Shaping a minibinder against a bacterial amidase

The starting design is an 84-residue minibinder that rests its first helix and the following loop against a bacterial N-acetylmuramoyl-L-alanine amidase. All structures here are computer models, and the binding effects estimated from them have not been tested by experiment.

Target sequence: MLTILLDNGHGNNTPGKKSPVWPDGRQLLEWEFNRDIVARIAHRLDEAGIACHRLVPEENDIALAERCRRANQLARQGDCLLVSVHANAGGGSGGEVFTYPGAARSLEYARIFGQRWPFAFPHLRFRGCKEANFAILRESICPALLTENLFMDNESDCQILLSTEGRDTIARWHVDSIQQILQQFYSSR

Starting binder sequence: QKKIKVKVKPRPGMSEEEAWDKIRFLMNKNFDMSFPDPDHYDEDDPDVLNEQLSQDANEIQGDPEKLDKLLKKLREHFDVEVER

Predicted structure:
Amino acid sequence: MLTILLDNGHGNNTPGKKSPVWPDGRQLLEWEFNRDIVARIAHRLDEAGIACHRLVPEENDIALAERCRRANQLARQGDCLLVSVHANAGGGSGGEVFTYPGAARSLEYARIFGQRWPFAFPHLRFRGCKEANFAILRESICPALLTENLFMDNESDCQILLSTEGRDTIARWHVDSIQQILQQFYSSR
Amino acid sequence: QKKIKVKVKPRPGMSEEEAWDKIRFLMNKNFDMSFPDPDHYDEDDPDVLNEQLSQDANEIQGDPEKLDKLLKKLREHFDVEVER
């Protein structure tokens, strides 16, 4: 019933969305991380029989207005949840989820992501469900979340983001949260 | 005193990107408050940096010591105007 719209943020031509180069020579490129997480989520949703669409198959950056246009075209056809996937920066650590101010249904769903966080990352901080006037959240006509999946400028966080196991855990966090949303709000007898 | 507006101006030689980065580090590190990535906003959005700062200041103004600390930290790097 609910269709999941997946938005991998940025693109291969987005300036400055990358981690430091770490001492072992590795570096996170946010666009590749976001795209990989979306692919992992989509694969697991498909295995569970949950309808989803990847909004940005292109590797180059797609403008926020066009991402919204694609999402809204699908949201006019039925119930959707938009999930925009990112990695954070700016001197913090841990995960957070953003919703548009006053979007009550989006906040209900974001709180489920927060409830599931400790099962995925029992030793990492969930920074909370935050509100922000982000274009992708504001212009979407369906419930919309933006996940900031750890801080790529934090060495410990970024080691998780670079690892296969870390990326699998992040994807499972999203899928488990989506499945709980479906169970709680879209379960029918 | 219900709503306050906080406006920062980068000092000479500081780009808007540098200003945004300094504020993000300050908010995350000193106040444990998220300060979002400017790339989440439209290019045509009005002064979103100062809008976000004002929103953050309004969230903490119930704690005057915390608000004073924020303003002091901002003044270390910026010219700061406050409308109460």

On the binder's first helix, Arg24, Phe25 and Asn28 meet target loops that carry Asn88, Ala89, Gly91, Arg127 and Phe151. In the binder's loop, Ser34 reaches the target's Glu96, while Pro36, His40 and Tyr41 gather around the target's Phe134. Aspartates along this loop form salt bridges with the target's Lys17, Arg125 and Arg138. Each mutant is built on the best design so far and compared with it, and every replacement is in the binder.

If we make His40Asp, do we lose predicted affinity?

Prediction: Yes, affinity falls sharply. His40 lies against the target's His86, Phe134 and Leu146 and hydrogen bonds to Glu148, while its backbone pairs with that of Ala135. With aspartate, the binder cannot be placed reliably. A short, charged side chain probably suits these nonpolar surfaces poorly, and Glu148 may repel it.

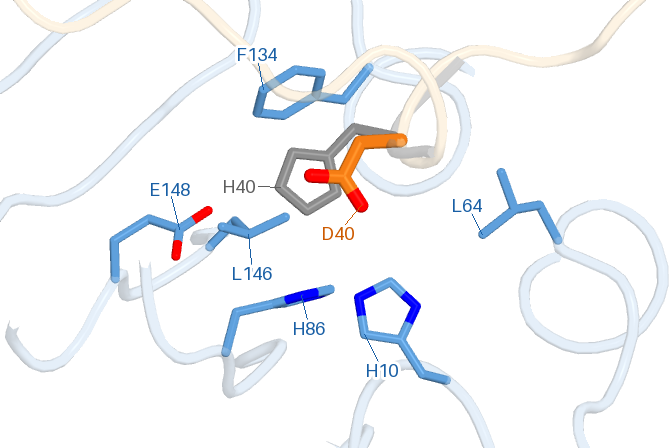
His40Asp, with the old side chain in gray, the new one in orange, and target residues including His86, Phe134, Leu146 and Glu148 in blue. Only one of the repeated predictions is pictured each time, with dashes for its possible hydrogen bonds; the description keeps to bonds found in a majority of the models.

Is Phe25Glu together with His40Gln an expected binding upgrade over the best design so far?

Prediction: No, it is a large downgrade. Phe25 originally rests on the target's Gly91, and the mutant has no trustworthy bound arrangement to compare. Both replacements exchange a ring for a flexible polar side chain, which may cost packing, but their effects cannot be separated.

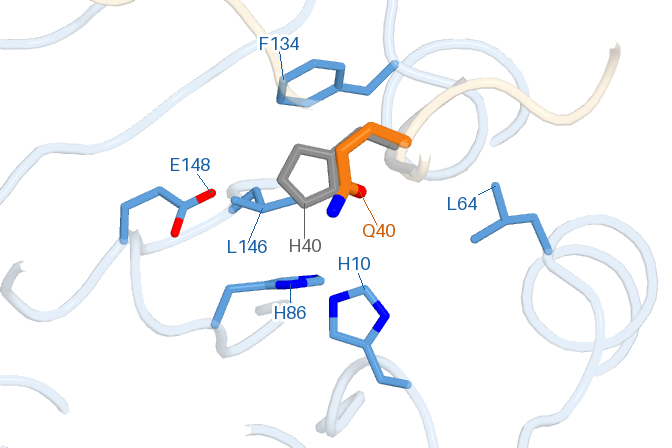
His40Gln beside the target's His86, Phe134, Leu146 and Glu148.

True or false: with Asn28Tyr and His40Thr, the modelled binder no longer binds as well as the best design so far.

Prediction: True, it binds far less well. Asn28 hydrogen bonds to the target's Arg127 and touches Phe151, but where the mutant sits is uncertain. Threonine may be too short to fill the place of His40, although this pair alone cannot tell us which replacement is responsible.

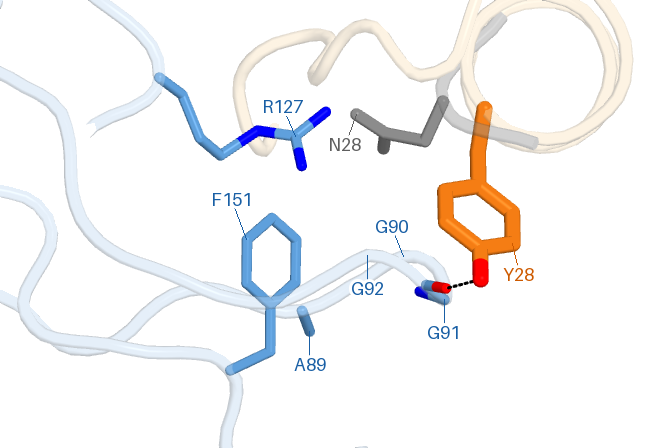
Asn28Tyr near the target's Gly90, Gly91, Gly92, Arg127 and Phe151.

What is the predicted binding consequence of Asp32Arg?

Prediction: Decline. Asp32, in the binder's loop, forms a salt bridge with the target's Arg125. Reversing its charge would put like charges together, a plausible reason why the mutant finds no convincing position on the target.

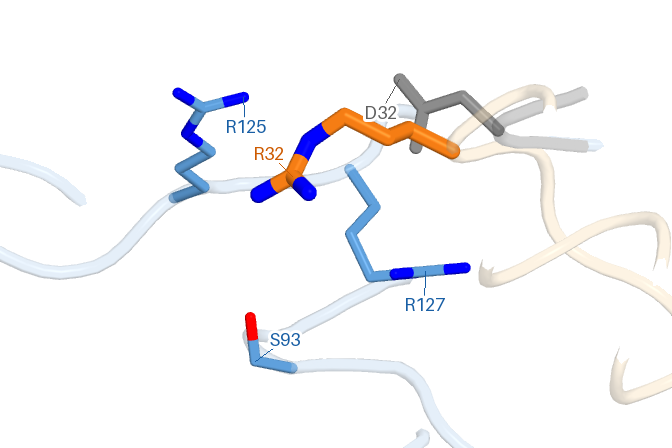
Asp32Arg with the target's Ser93, Arg125 and Arg127.

Would Ser34Asp hurt the binder's modelled grip on the target?

Prediction: Yes, it would weaken binding greatly. The small loop serine hydrogen bonds to the target's Glu96 and fits against Phe98 and Lys130. The mutant gives no dependable contacts to inspect, but a charged aspartate cannot donate that hydrogen bond and would probably repel Glu96.

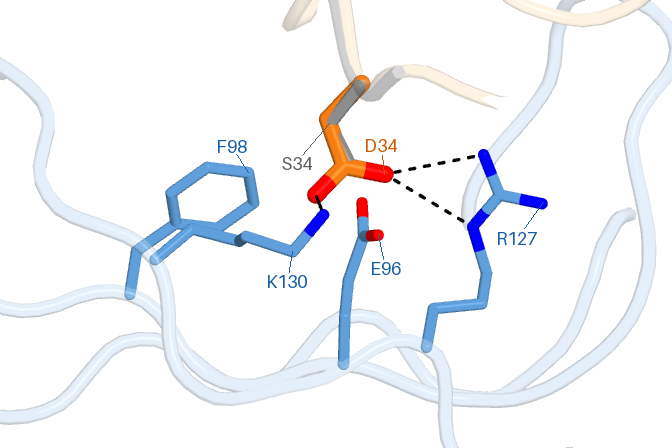
Ser34Asp among the target's Glu96, Phe98, Arg127 and Lys130.

If we make Glu51Gln, do we lose computed affinity?

Prediction: No, affinity is kept. Glu51, on the binder's second helix, only grazes the target's Asn133, and glutamine makes no lasting contact. Elsewhere, the binder's Asn28 gains packing against the target's Gly90 and Gly92, while the binder's Ser34 loses touch with the target's Phe98. The charge at position 51 seems to matter little, and the replacement is not carried forward.

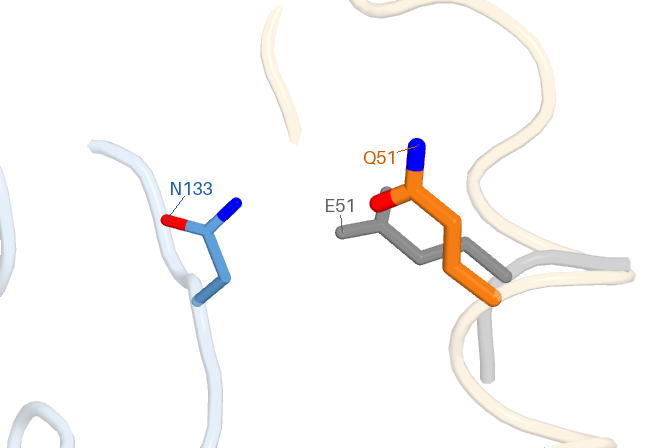
Glu51Gln and the target's Asn133.

Is His40Leu an upgrade in predicted binding over the best design so far?

Prediction: No, it is a sideways move. Leucine preserves the packing against the target's Phe134 and Leu146 and the backbone hydrogen bond with Ala135, but gives up His86 and Glu148. The bond to Glu148 therefore looks dispensable. Considered alongside the aspartate, glutamine and threonine mutants, this suggests that the site needs a ring or a sizeable nonpolar group. His40 stays.

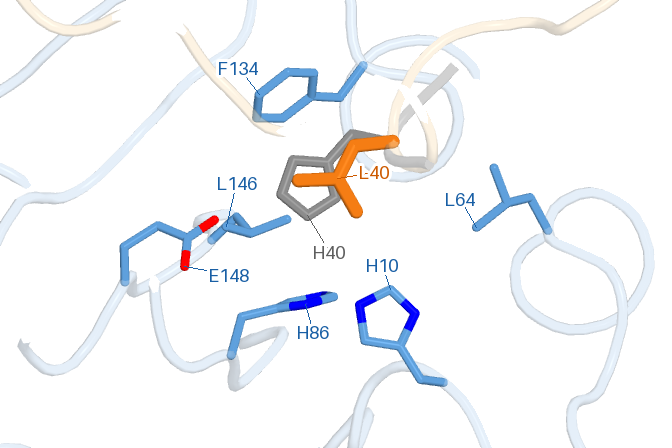
His40Leu with the target's His86, Phe134, Leu146 and Glu148.

True or false: with Asp37Ser, the binder is expected to bind less well than the best design so far.

Prediction: False; it binds about as well. Asp37, in the binder's loop, forms a salt bridge with the target's Lys17 but also lies near the negative Glu30. Serine hydrogen bonds to Lys17 and avoids the like-charge pairing, so gain and loss may cancel. The starting design remains the best so far.

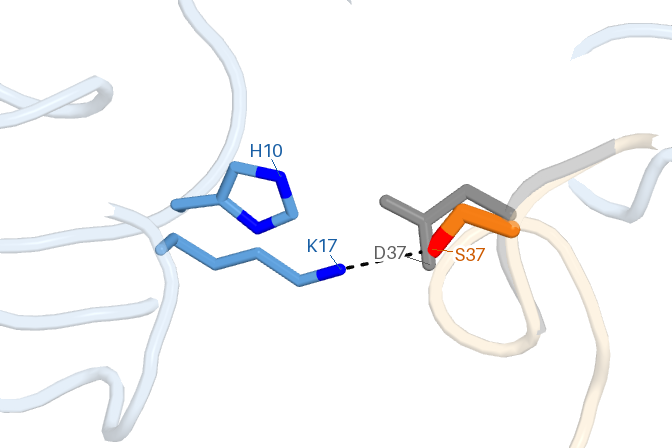
Asp37Ser beside the target's His10 and Lys17.

What verdict describes the computed effect on binding of Asn28Tyr alone?

Prediction: Improvement. Tyrosine gives up asparagine's hydrogen bond to the target's Arg127 but forms new ones to Asn88 and Glu96, and it lies against Gly90, Gly92, Arg127 and Phe151. The ring seems to cover the loop surface while carrying its hydroxyl to more distant partners. This also points to His40Thr as the trouble in the earlier pair. Asn28Tyr is carried forward.

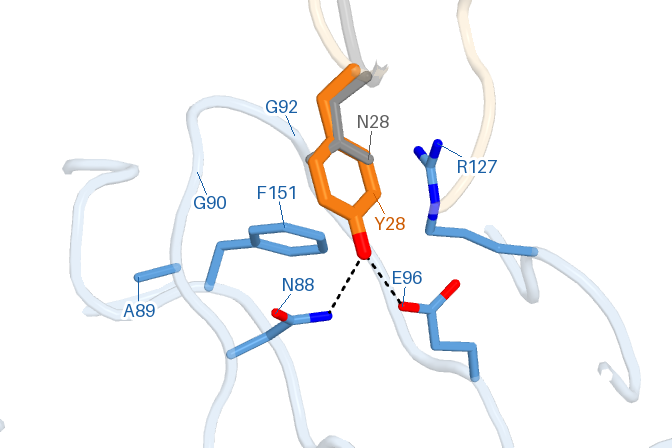
Asn28Tyr amid the target's Asn88, Gly90, Gly92, Glu96, Arg127 and Phe151.

Would adding Phe25Asn hurt the binder's predicted grip?

Prediction: Yes, it would weaken binding. Phenylalanine rests on the target's Gly91, whereas asparagine only brushes Gly90. The binder's Ser34 also loses its packing against the target's Lys130. Glycines leave the backbone exposed, and a flat ring probably covers it better than a small amide does.

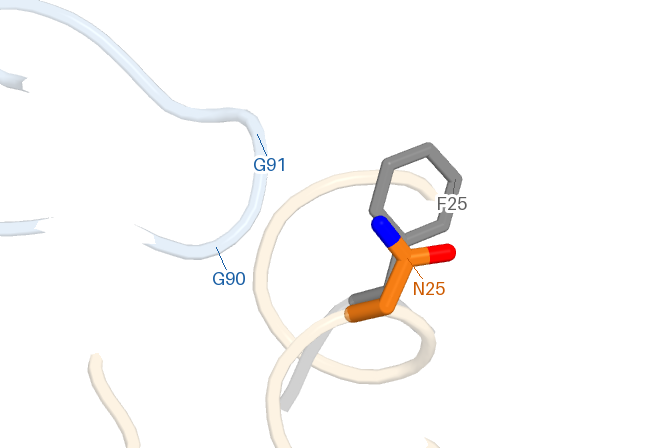
Phe25Asn next to the target's Gly90 and Gly91.

If we make Asn58Ser, does modelled affinity drop?

Prediction: No, affinity is kept. Neither side chain makes a stable contact with the target from this spot on the binder's second helix, which fits the lack of effect. Asn58 is retained.

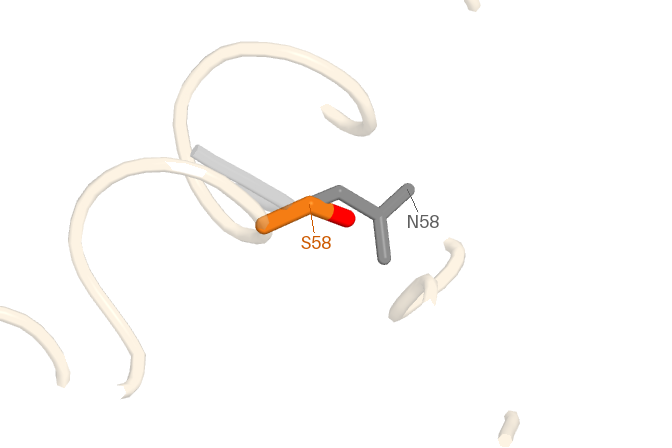
Asn58Ser, with no target residue near enough to be drawn.

Is Tyr28Phe a computed binding upgrade over the best design so far?

Prediction: No, it is a downgrade. Removing the hydroxyl removes the hydrogen bonds to the target's Asn88 and Glu96. The ring still meets Gly92 and Arg127 and now touches Gly91, but it leaves Gly90 and Phe151. The hydroxyl appears both to bond and to hold the ring in place, so Tyr28 stays.

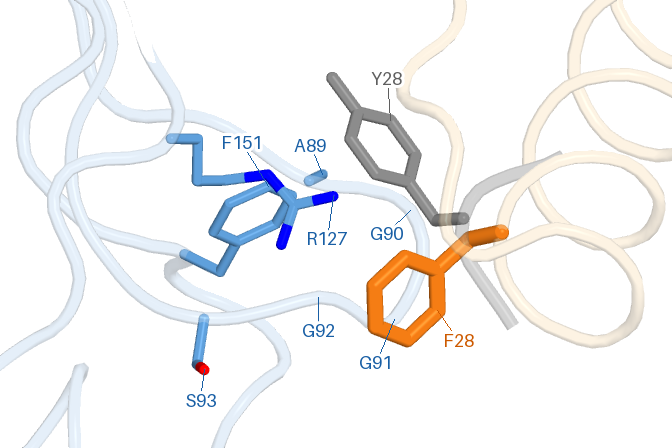
Tyr28Phe with the target's Gly90, Gly91, Gly92, Arg127 and Phe151.

True or false: with Phe25Leu, predicted binding falls short of the best design so far.

Prediction: True, the mutant binds less well. Leucine loses the ring's contact with the target's Gly91 and finds no steady substitute. Nearby, the binder's Arg24 and Tyr28 lose their hydrogen bonds to the target's Asn88, and Arg24 also lets go of the target's Ala89 backbone. Being nonpolar is apparently not enough here, and a ring may help seat this part of the helix.

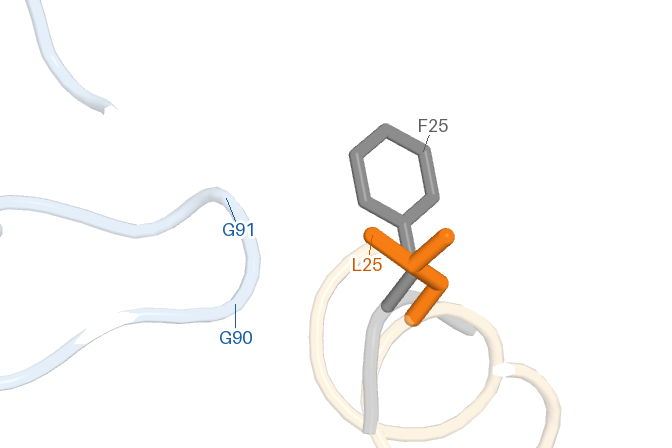
Phe25Leu near the target's Gly90 and Gly91.

What do Phe25Tyr and Gln55Lys together mean for expected binding?

Prediction: Improvement. Tyr25 keeps an aromatic ring on the target's Gly91. On the binder's second helix, Gln55 only skims the target's Glu131, and lysine makes no persistent contact, so we cannot claim a new salt bridge. Some packing against the target's Gly92 and Lys130 is even lost. The contacts do not explain the gain, and neither replacement can take the credit alone. Both are carried forward.

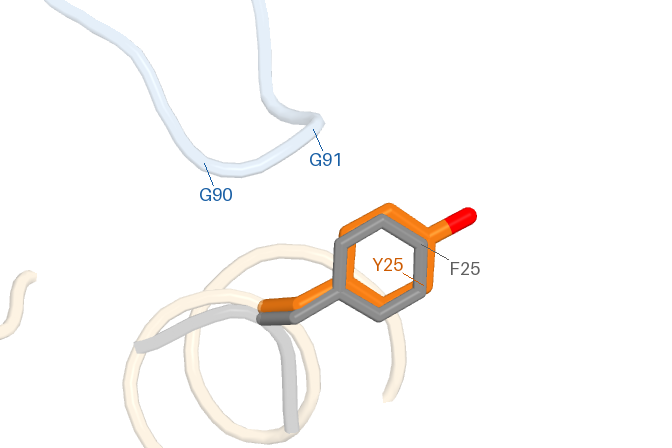
Phe25Tyr beside the target's Gly90 and Gly91.

Would Gln52Val hurt the binder's computed grip on the target?

Prediction: No, it would improve it greatly. Neither glutamine nor valine holds a contact with the target from this position on the second helix. Elsewhere, however, the binder's Arg24 now presses against the target's Ala89, and the binder's Pro36 against the target's Phe98. Valine may act indirectly, by adjusting how the binder presents its first helix and loop. Gln52Val is carried forward.

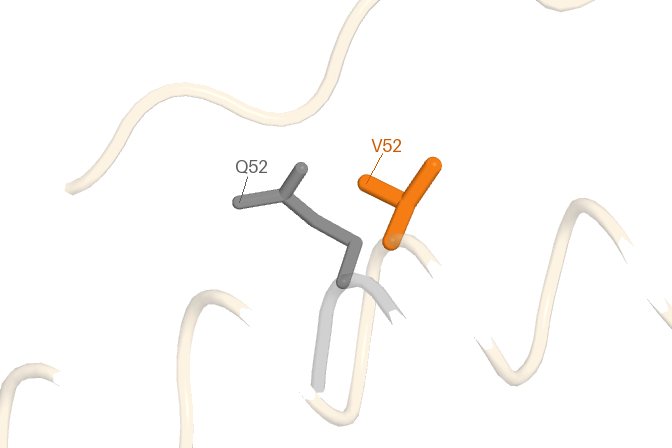
Gln52Val, with no target residue close enough to appear.

If we make Leu26Ile, do we lose predicted affinity?

Prediction: Yes, affinity falls. Position 26 is on the binder's first helix, but neither residue steadily touches the target. The binder's Arg24 loses its packing against the target's Ala89, while the binder's Asp42 gains contact with the target's Ala135. Isoleucine branches close to the backbone and may disturb the helix, though the contacts leave the cause uncertain. Leu26 stays.

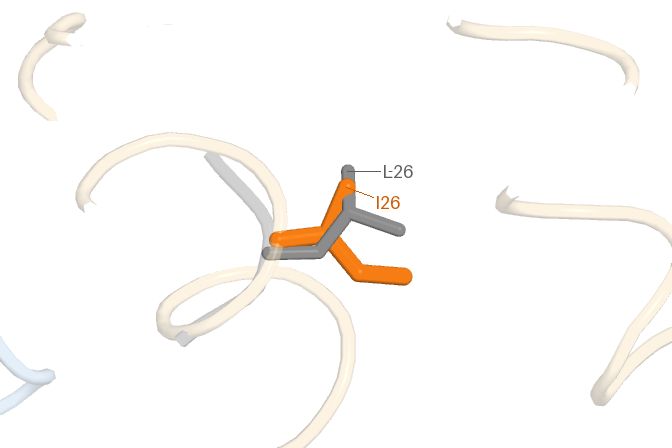
Leu26Ile, with no target residue within drawing range.

The best design overall combines Phe25Tyr, Asn28Tyr, Gln52Val and Gln55Lys. Its interface is modelled with confidence, and it is predicted to bind far better than the starting design.

Final binder sequence: QKKIKVKVKPRPGMSEEEAWDKIRYLMYKNFDMSFPDPDHYDEDDPDVLNEVLSKDANEIQGDPEKLDKLLKKLREHFDVEVER

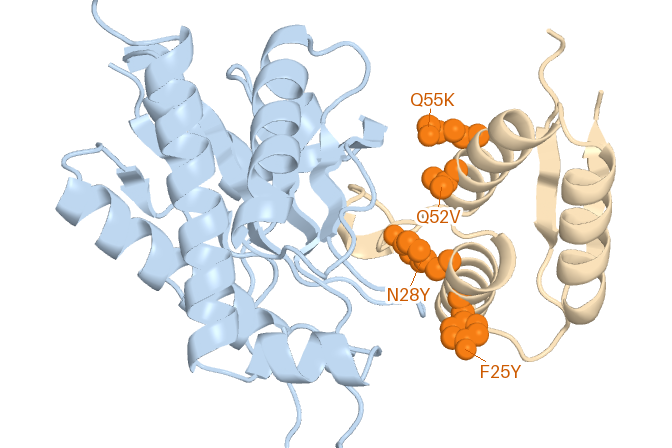
The whole final complex, with the target in pale blue, the binder in pale orange, and the side chains that differ from the start as orange spheres.

What, then, does this target want from a binder? On the first helix, the predictions favor aromatic rings against the target's glycine-rich loop: phenylalanine or tyrosine at position 25, and tyrosine at 28, where it can hydrogen bond to the target's Asn88 and Glu96. The binder's Arg24 adds bonds to the target's Asn88 and Ala89. Away from direct contact, the predictions favor valine at 52 and leucine over isoleucine at 26, while lysine at 55 is supported only in company with Tyr25.

In the binder's loop, they favor an acid at 32 facing the target's Arg125 and Arg127, a small hydrogen bond donor at 34 beside the target's Glu96, and histidine or leucine at 40 against the target's Phe134 and Leu146. Position 37 accepts aspartate or serine. The binder's Pro36 and Tyr41 also meet Phe134, and its Asp39 and Asp42 pair with the target's Lys17 and Arg138, respectively, though none of these binder residues is varied here. The predictions argue against a positive charge at 32, an acid at 34 or 40, a small polar residue at 40, and the loss of either the ring at 25 or the hydroxyl at 28.